# Mutations in a nanobody designed against GlpE

The target was the thiosulfate sulfurtransferase GlpE.

Target sequence: MKTPHDLVLAAKQTVLEIPIDKAPAVIAQNDVLIDVREAEEFQSGHLPGAIHMSRGMLEFKLAANPQYQSRDLKITLYCKTSGRAALCAQSLKEMGYSHVSSIAGGFDAWQAAGFHVEKPVAPSFD

Starting nanobody, numbered sequentially along the chain: EVQLVESGGGVVQPGGSLRLSCVASRIDISYHLMAWYRQTPGNQRDWLATILGTVHLYYADSVKGRFTVSRDNAKNTVYLQMNSLRPEDTALYYCRDVDYNYWGQGTLVTVSS

Predicted structure:
């Protein structure tokens, strides 16, 4: 019987985790940066340039948008730490995305490094 | 509207140097992830250098030791100092605000005898 930790360890054996000190360079080299955390986590602060696709919706949002359907798309994922992003990266590799990486230590590592954090602008309803 | 305008390109002999500038208007780029790229006809755009803040600098292996990225926040400008230029450095050079995915129009660098 497998635990979530067992699944994450297995995923990490097959996915590219990027150390936080190299993350800004990788983000600049890749086509899209995706935050796979929950919506309220994203609203409280996210990496600059990140778009939001929660782990539960990631595969479906990529498949539904022609902009993201090319399997050559260079994708960088992150979550709060590392587990959710590793599972997502494995899932995308099974879908045939050949250039998928995740940020080791996620949002927490980014913030701890003292890097800039962005907040979304709330929509205006009149 | 937001604009990034590259300048400083031109024709230079091999071994020469150029300094490219990227001036931003209608957006303050001081805390933004800024990057330089180049593109030759028929090829994908190649990443060259990234700067976050003033002290976090990253370079592609092909330019490490020859190119230096920097910024002057008082002038809302990012620079690419290119030394020891080679004919294979001939390309259209682009500046990008990675945070907001704004691109400049590019500045042409030609390295030839």
């Amino acid at each position: 019987m497998k635990t979530p930790h067992d699944l994450v360890l297995a995923a990490k054996q097959t996915v590219l985790e990027i150390p936080i000190d190299k993350a800004p360079a990788v983000i600049a080299q890749n086509d899209v940066l995706i935050d796979v955390r929950e919506a309220e986590e994203f609203q409280s602060g996210h990496l600059p340039g990140a778009i939001h696709m929660s782990r539960g919706m990631l595969e479906f949002k990529l498949a539904a948008n022609p902009q993201y359907q090319s399997r050559d798309l260079k994708i960088t994922l992150y979550c709060k730490t590392s587990g959710r992003a590793a599972l997502c990266a494995q899932s995308l590799k099974e879908m045939g995305y050949s250039h998928v990486s995740s940020i080791a230590g996620g949002f927490d590592a980014w913030q701890a490094a003292g890097f800039h954090v962005e907040k979304p602008v709330a929509p205006s309803f009149d | 509207e937001v604009q990034l305008v590259e300048s400083g390109g031109g024709v230079v002999q091999p071994g020469g140097s150029l300094r490219l500038s990227c001036v931003a208007s209608r957006i303050d780029i001081s805390y933004h992830l800024m990057a330089w790229y180049r593109q030759t006809p028929g090829n994908q755009r190649d990443w060259l250098a990234t700067i976050l803040g003033t002290v976090h600098l990253y370079y592609a292996d092909s330019v490490k030791g020859r190119f230096t990225v920097s910024r002057d926040n008082a002038k809302n400008t990012v620079y690419l100092q290119m030394n020891s230029l080679r004919p294979e450095d001939t390309a259209l050079y682009y500046c990008r605000d990675v945070d907001y995915n704004y691109w400049g129009q590019g500045t042409l660098v030609t390295v030839s005898s």

All structures and binding effects were computed rather than measured.

## Leucine 52 to phenylalanine

The first candidate changed the binder's leucine 52 to phenylalanine, and predicted affinity fell sharply. Leu52, in the CDR2 loop, had packed against target Trp110 and Phe115. The mutant could not be placed reliably on GlpE, perhaps because the larger, rigid ring did not fit beside these aromatics. The starting design remained the running best.

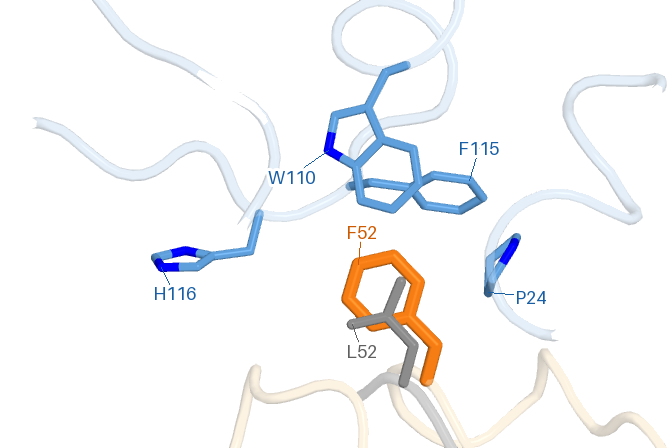
Leucine 52 to phenylalanine near target Trp110 and Phe115, with the old side chain gray, the new one orange and target residues blue. The close-ups each come from a single predicted structure, whose polar contacts are dashed; only those that persist from model to model count as bonds in the text.

## Aspartate 99 to lysine

Mutating aspartate 99 to lysine in CDR3 raised predicted affinity greatly. Asp99 had packed against target Pro48 and shared a backbone hydrogen bond with Gly49, but its negative charge lay close to target Glu118. Lys99 instead rested against Glu118 and formed a salt bridge with it. Turning repulsion into attraction probably outweighed the lost contacts, which included binder Thr50 with target Pro24 and the hydrogen bond from binder Tyr100 to Glu118. This candidate became the running best.

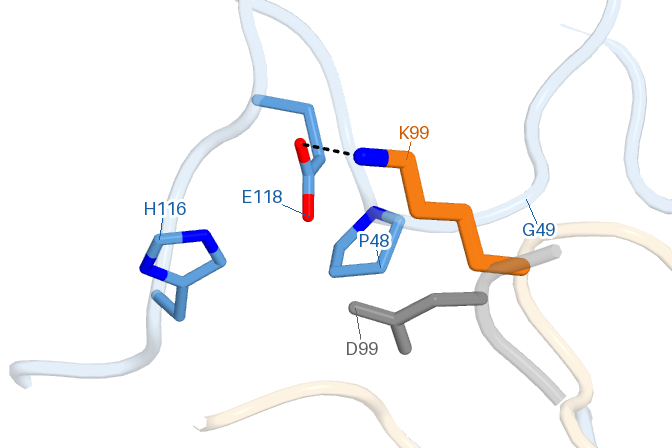
Aspartate 99 to lysine, with target Pro48, Gly49 and Glu118.

## Valine 55 to isoleucine and lysine 99 to asparagine

Predicted affinity rose when valine 55 to isoleucine was combined with lysine 99 to asparagine. Neither residue at CDR2 position 55 made steady contact with GlpE. Asn99 replaced the salt bridge to target Glu118 with a hydrogen bond and packed against target Pro48, while binder Tyr31 gained contact with target His116. A short, neutral amide may suit this spot, although neither mutation was tested alone. Both were carried forward.

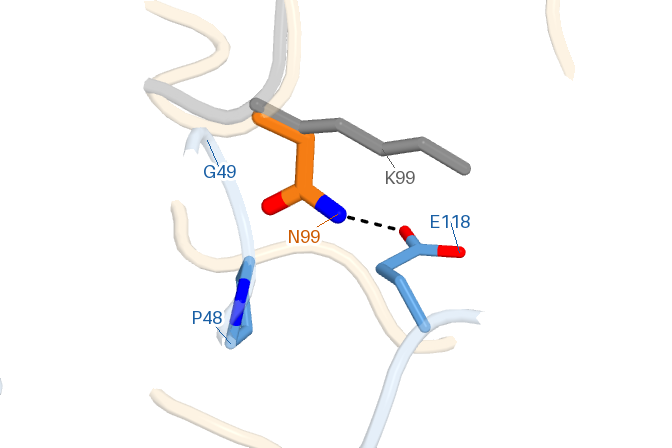
Lysine 99 to asparagine, with target Pro48, Gly49 and Glu118.

## Histidine 56 to isoleucine

The candidate carrying histidine 56 to isoleucine was expected to be a much weaker binder. His56, in CDR2, had lain against target Phe115, and no dependable complex emerged without it. A flat ring may meet that phenylalanine better than a branched aliphatic group does. Histidine was retained.

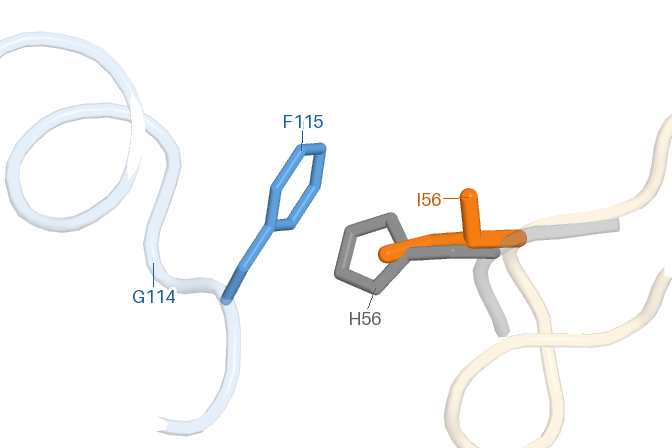
Histidine 56 to isoleucine, with target Gly114 and Phe115.

## Tyrosine 31 to phenylalanine and threonine 50 to arginine

Together, tyrosine 31 to phenylalanine and threonine 50 to arginine lowered predicted affinity steeply. Tyr31 in CDR1 had contacted target His116, and Thr50 in CDR2 had contacted target Ala28. The new binding orientation was uncertain. A long, charged arginine may have crowded the target helix, but loss of the tyrosine hydroxyl could also have mattered. Neither mutation was kept.

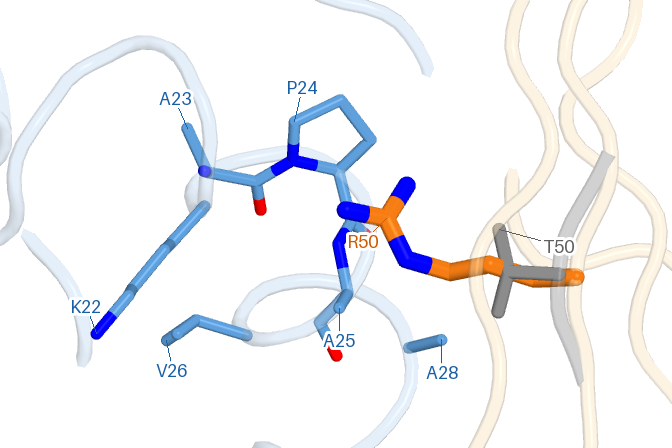
Threonine 50 to arginine, overlaid on the earlier design's pose near target Pro24 and Ala28.

## Tyrosine 31 to serine and leucine 52 to tryptophan

A far weaker binder was predicted for tyrosine 31 to serine with leucine 52 to tryptophan. In the running best, Tyr31 met target His116, while Leu52 sat among target Pro24, Trp110 and Phe115. The candidate had no well-defined binding mode and was dropped. Excess bulk at position 52 would agree with the phenylalanine result, though serine's share was unknown.

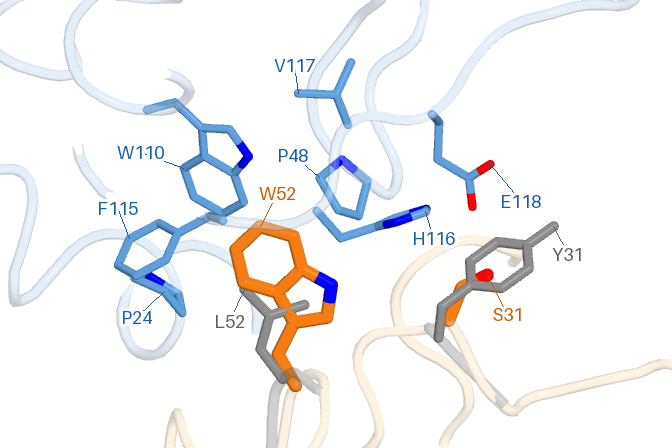
Leucine 52 to tryptophan and tyrosine 31 to serine, overlaid on the earlier pose near target Trp110, Phe115 and His116.

## Arginine 96 to lysine

Changing arginine 96 to lysine in CDR3 left predicted affinity about the same. Arg96 had hydrogen-bonded to the backbone of target Ala28, whereas Lys96 made no persistent contact. Binder Asn99 also exchanged its hydrogen bond to target Glu118 for one to the Pro48 backbone. These polar contacts appeared either minor or mutually compensating, and the running best stood.

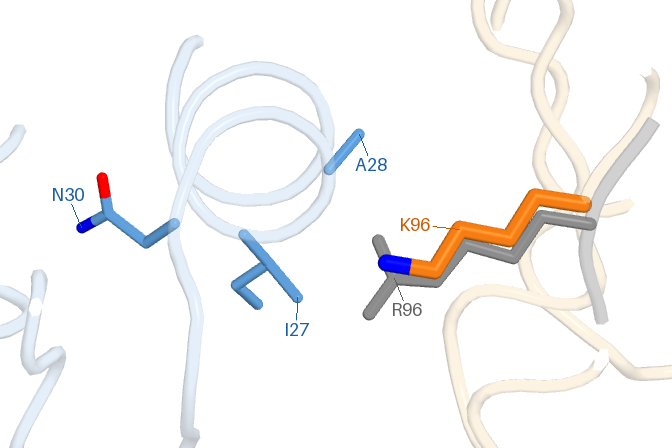
Arginine 96 to lysine, with target Ile27, Ala28 and Asn30.

## Leucine 52 to arginine and tyrosine 58 to phenylalanine

Pairing leucine 52 to arginine with tyrosine 58 to phenylalanine caused a large fall in predicted affinity. Leu52 had occupied the nonpolar patch of target Pro24, Trp110 and Phe115, and Tyr58 in CDR2 had covered target Pro24 and Ala25. The new complex was too uncertain to interpret. Burying a charge in that patch was a plausible cost, as was losing the hydroxyl. The pair was discarded.

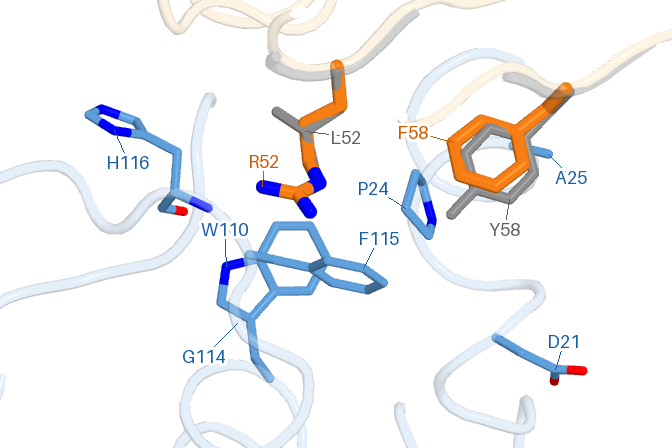
Leucine 52 to arginine and tyrosine 58 to phenylalanine, overlaid on the earlier pose near target Pro24, Trp110 and Phe115.

## Tyrosine 58 to leucine

With tyrosine 58 to leucine, predicted affinity dropped far below that of the running best. The tyrosine had packed against target Pro24 and Ala25, and the mutant found no convincing placement. Aromatic rings often stack well on proline, so a smaller hydrophobic group was probably an inadequate substitute. Tyrosine stayed.

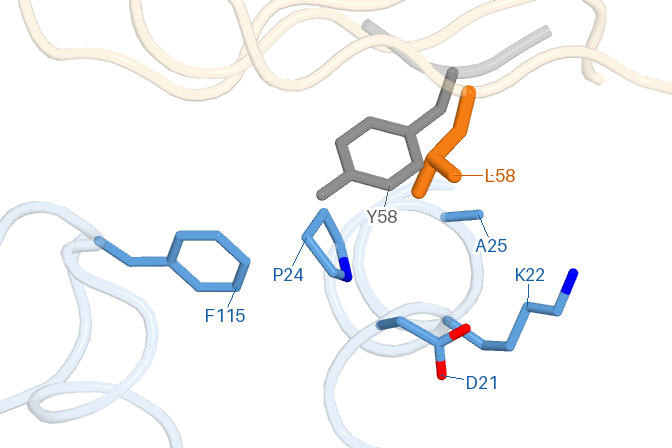
Tyrosine 58 to leucine, with target Pro24 and Ala25.

## Alanine 35 to methionine and tyrosine 58 to phenylalanine

Alanine 35 to methionine plus tyrosine 58 to phenylalanine was expected to give a much weaker binder. Ala35, in CDR1, had only grazed target Ala28, and Tyr58 had rested on target Pro24 and Ala25. The new contacts could not be assigned reliably. Methionine may have overfilled a small gap, but both candidates bearing Phe58 had fared badly, leaving the cause unresolved. Neither mutation was adopted.

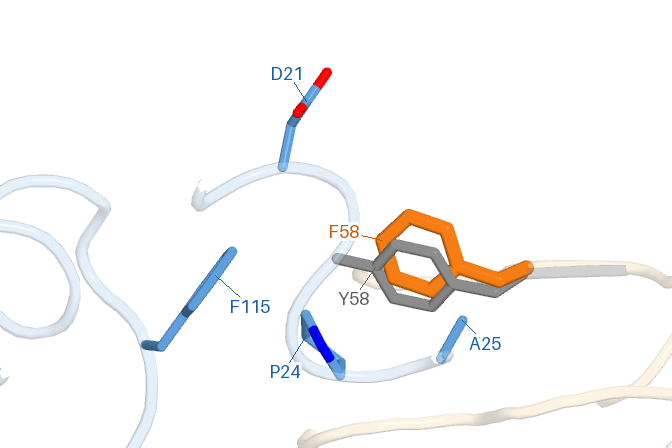
Tyrosine 58 to phenylalanine, overlaid on the earlier pose near target Pro24 and Ala25.

## Alanine 35 to valine

Alanine 35 to valine was expected to give a stronger binder. Where alanine had scarcely reached target Ala28, valine packed against it, and binder Leu33 gained contact with target Pro48. Ala28 lost its backbone hydrogen bond with binder Arg96 and its packing with binder Val98. Filling a small nonpolar gap apparently more than repaid those losses, and this candidate became the running best.

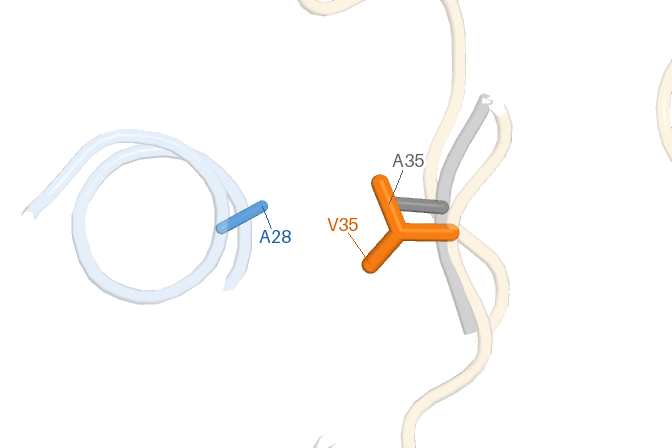
Alanine 35 to valine, with target Ala28.

## Tyrosine 31 to aspartate and tyrosine 58 to asparagine

Predicted affinity fell heavily with tyrosine 31 to aspartate and tyrosine 58 to asparagine. Asp31 still packed against target His116. Asn58 kept contact with target Ala25 and hydrogen-bonded to the Asp21 backbone, but no longer covered Pro24. The new bond may have been poor compensation for aromatic packing, although the added charge at position 31 could have contributed. Both mutations were rejected.

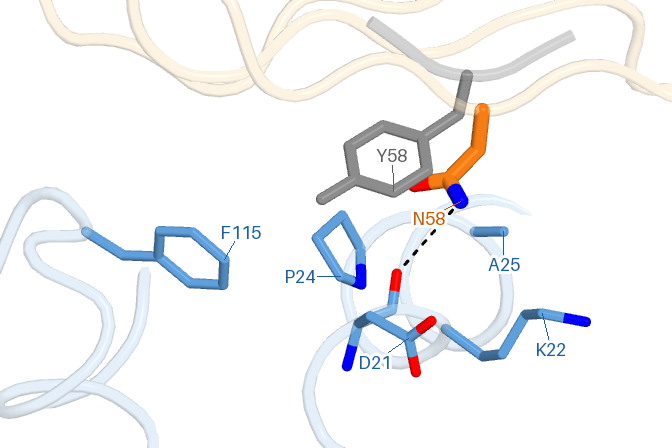
Tyrosine 58 to asparagine, with target Asp21, Pro24 and Ala25.

## Valine 35 to tyrosine

Mutating valine 35 to tyrosine greatly reduced predicted affinity. Valine had fitted against target Ala28, whereas the tyrosine candidate yielded no trustworthy complex. The space that accepted two extra methyl groups was probably too small for a phenol ring, and valine was retained.

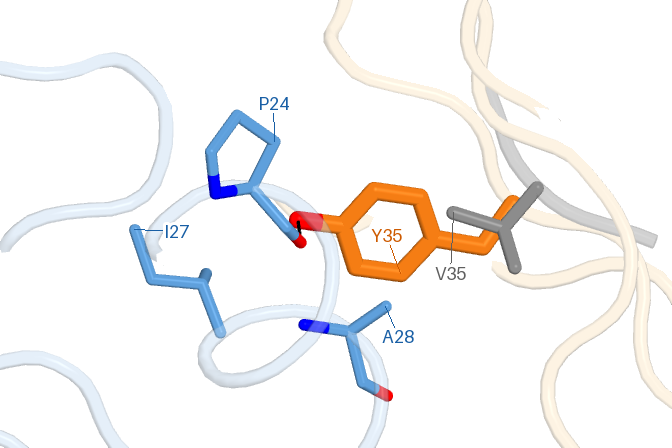
Valine 35 to tyrosine, with target Pro24, Ile27 and Ala28.

## Leucine 33 to lysine

The candidate with leucine 33 to lysine was predicted to bind far more weakly. Leu33, in CDR1, had bridged target Pro24 and Pro48, and the mutant's position on GlpE was unclear. Proline rings offer nothing to offset a buried charge, which may explain the loss. The running best was unchanged.

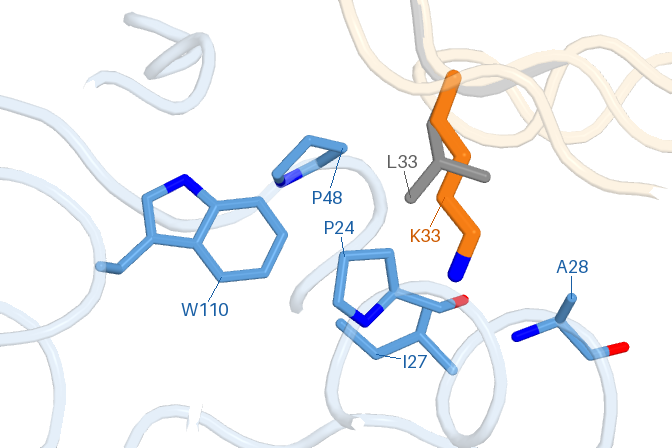
Leucine 33 to lysine, overlaid on the earlier pose near target Pro24 and Pro48.

## Tyrosine 31 to glycine

Predicted affinity was essentially unchanged by tyrosine 31 to glycine. Tyrosine had packed against target His116, which glycine merely brushed. That packing therefore seemed dispensable, suggesting, without proving, that the earlier pairs involving position 31 had suffered mainly from their other mutation. The running best kept Tyr31.

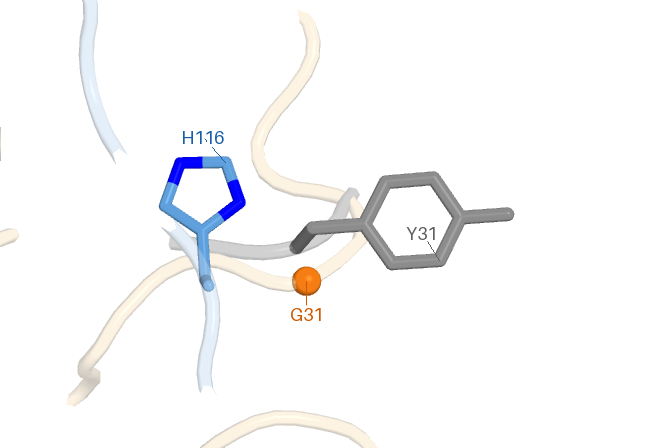
Tyrosine 31 to glycine, with target His116.

## Tyrosine 31 to methionine and tyrosine 58 to lysine

Combining tyrosine 31 to methionine with tyrosine 58 to lysine sent predicted affinity sharply down. Tyr31 had met target His116, and Tyr58 had covered target Pro24 and Ala25, but no reliable arrangement emerged for their replacements. Given the tolerance for glycine at position 31, exchanging the ring at 58 for a flexible, charged chain was the likelier cause. The candidate was set aside.

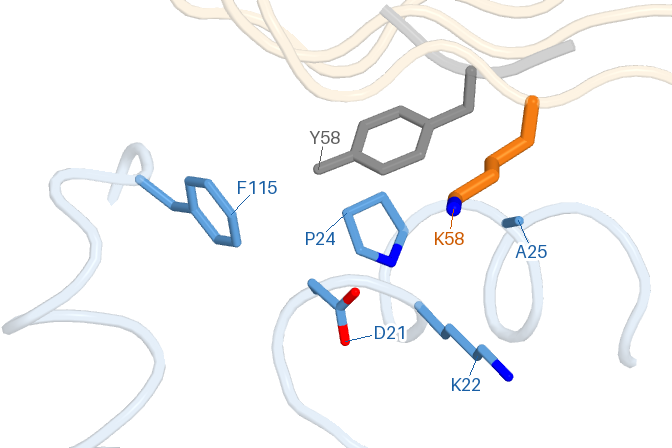
Tyrosine 58 to lysine, with target Asp21, Pro24 and Ala25.

## Asparagine 99 to aspartate

Changing asparagine 99 to aspartate, the starting residue, lowered predicted affinity. Both side chains packed against target Pro48. Aspartate added a hydrogen bond to target His116 but again put a negative charge near target Glu118, and binder Tyr31 lost its His116 contact. Because amide and acid were nearly identical in shape, repulsion was the most plausible explanation. Asparagine was kept.

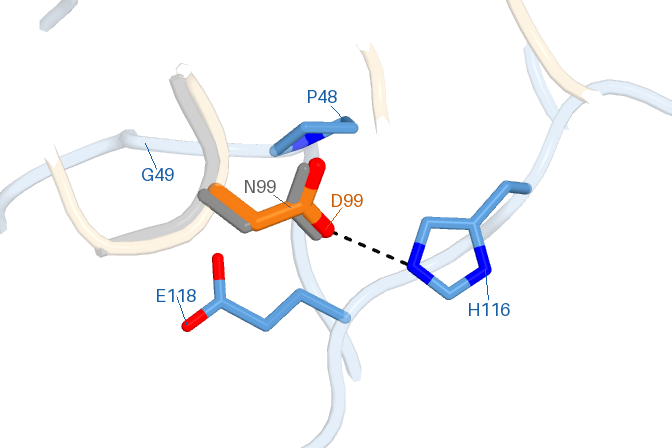
Asparagine 99 to aspartate, with target Pro48, His116 and Glu118.

## Tyrosine 58 to leucine and arginine 96 to lysine

A much weaker binder was expected from tyrosine 58 to leucine with arginine 96 to lysine. Tyr58 had packed against target Pro24 and Ala25, while Arg96 by then hardly reached target Ala28. The complex could not be modelled with confidence. Earlier single mutations pointed to position 58, since leucine there had been damaging and Lys96 neutral. The pair was not retained.

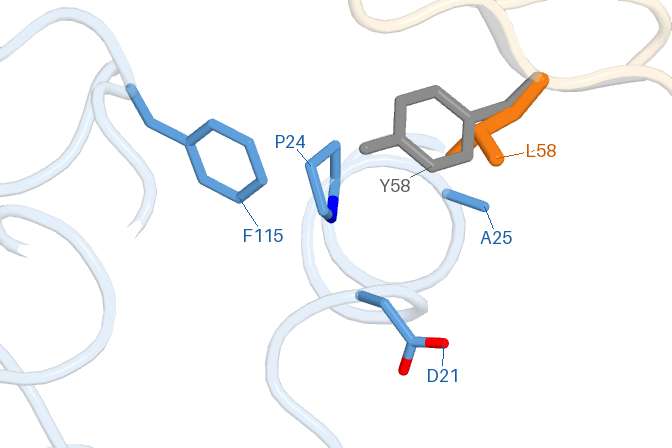
Tyrosine 58 to leucine, overlaid on the earlier pose near target Pro24 and Ala25.

## Histidine 32 to glutamine

Histidine 32 to glutamine, in CDR1, brought a steep fall in predicted affinity. His32 had made only glancing contact with target His116, and Gln32 did likewise with target Glu118. Neighbouring binder Leu33 lost its packing against target Pro48, hinting at a shifted loop, but the contacts did not fully explain so large an effect. Histidine remained.

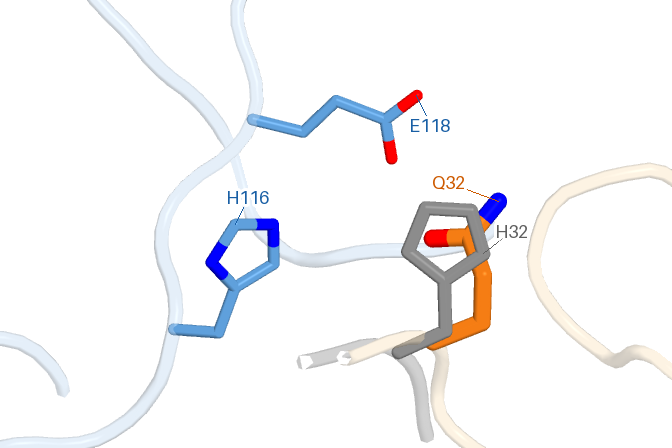
Histidine 32 to glutamine, with target His116 and Glu118.

## Final design and the preferences of GlpE

The best design overall carried alanine 35 to valine, valine 55 to isoleucine and aspartate 99 to asparagine. Its interface was modelled with confidence, and it was expected to be a much stronger binder than the starting nanobody.

Final sequence: EVQLVESGGGVVQPGGSLRLSCVASRIDISYHLMVWYRQTPGNQRDWLATILGTIHLYYADSVKGRFTVSRDNAKNTVYLQMNSLRPEDTALYYCRDVNYNYWGQGTLVTVSS

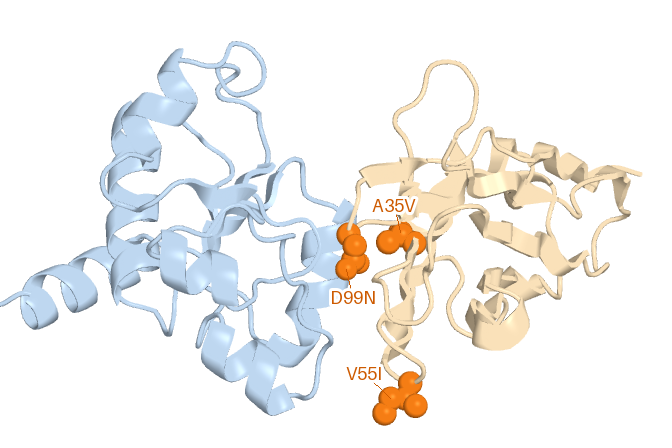
The final complex, with the target pale blue, the binder pale orange and side chains that differ from the start as orange spheres.

The predictions favored a closely fitted, mostly nonpolar binder surface. It comprised leucine at 33 between target Pro24 and Pro48, leucine at 52 against target Pro24, Trp110 and Phe115, histidine at 56 on target Phe115, and tyrosine at 58 over target Pro24 and Ala25. A compact valine suited position 35, opposite target Ala28. Two binder framework residues were never varied: Tyr37 hydrogen-bonded to the Ala28 backbone, and Trp47 packed against target Ala25 and Gln29. Near target Glu118, binder position 99 did better with asparagine or lysine than with aspartate.

Binder positions 31 and 96 tolerated glycine and lysine, respectively. The predictions argued against aromatic bulk at 35 or 52, positive charge at 33 and probably 52, negative charge at 99, and giving up the rings at 32, 56 or 58.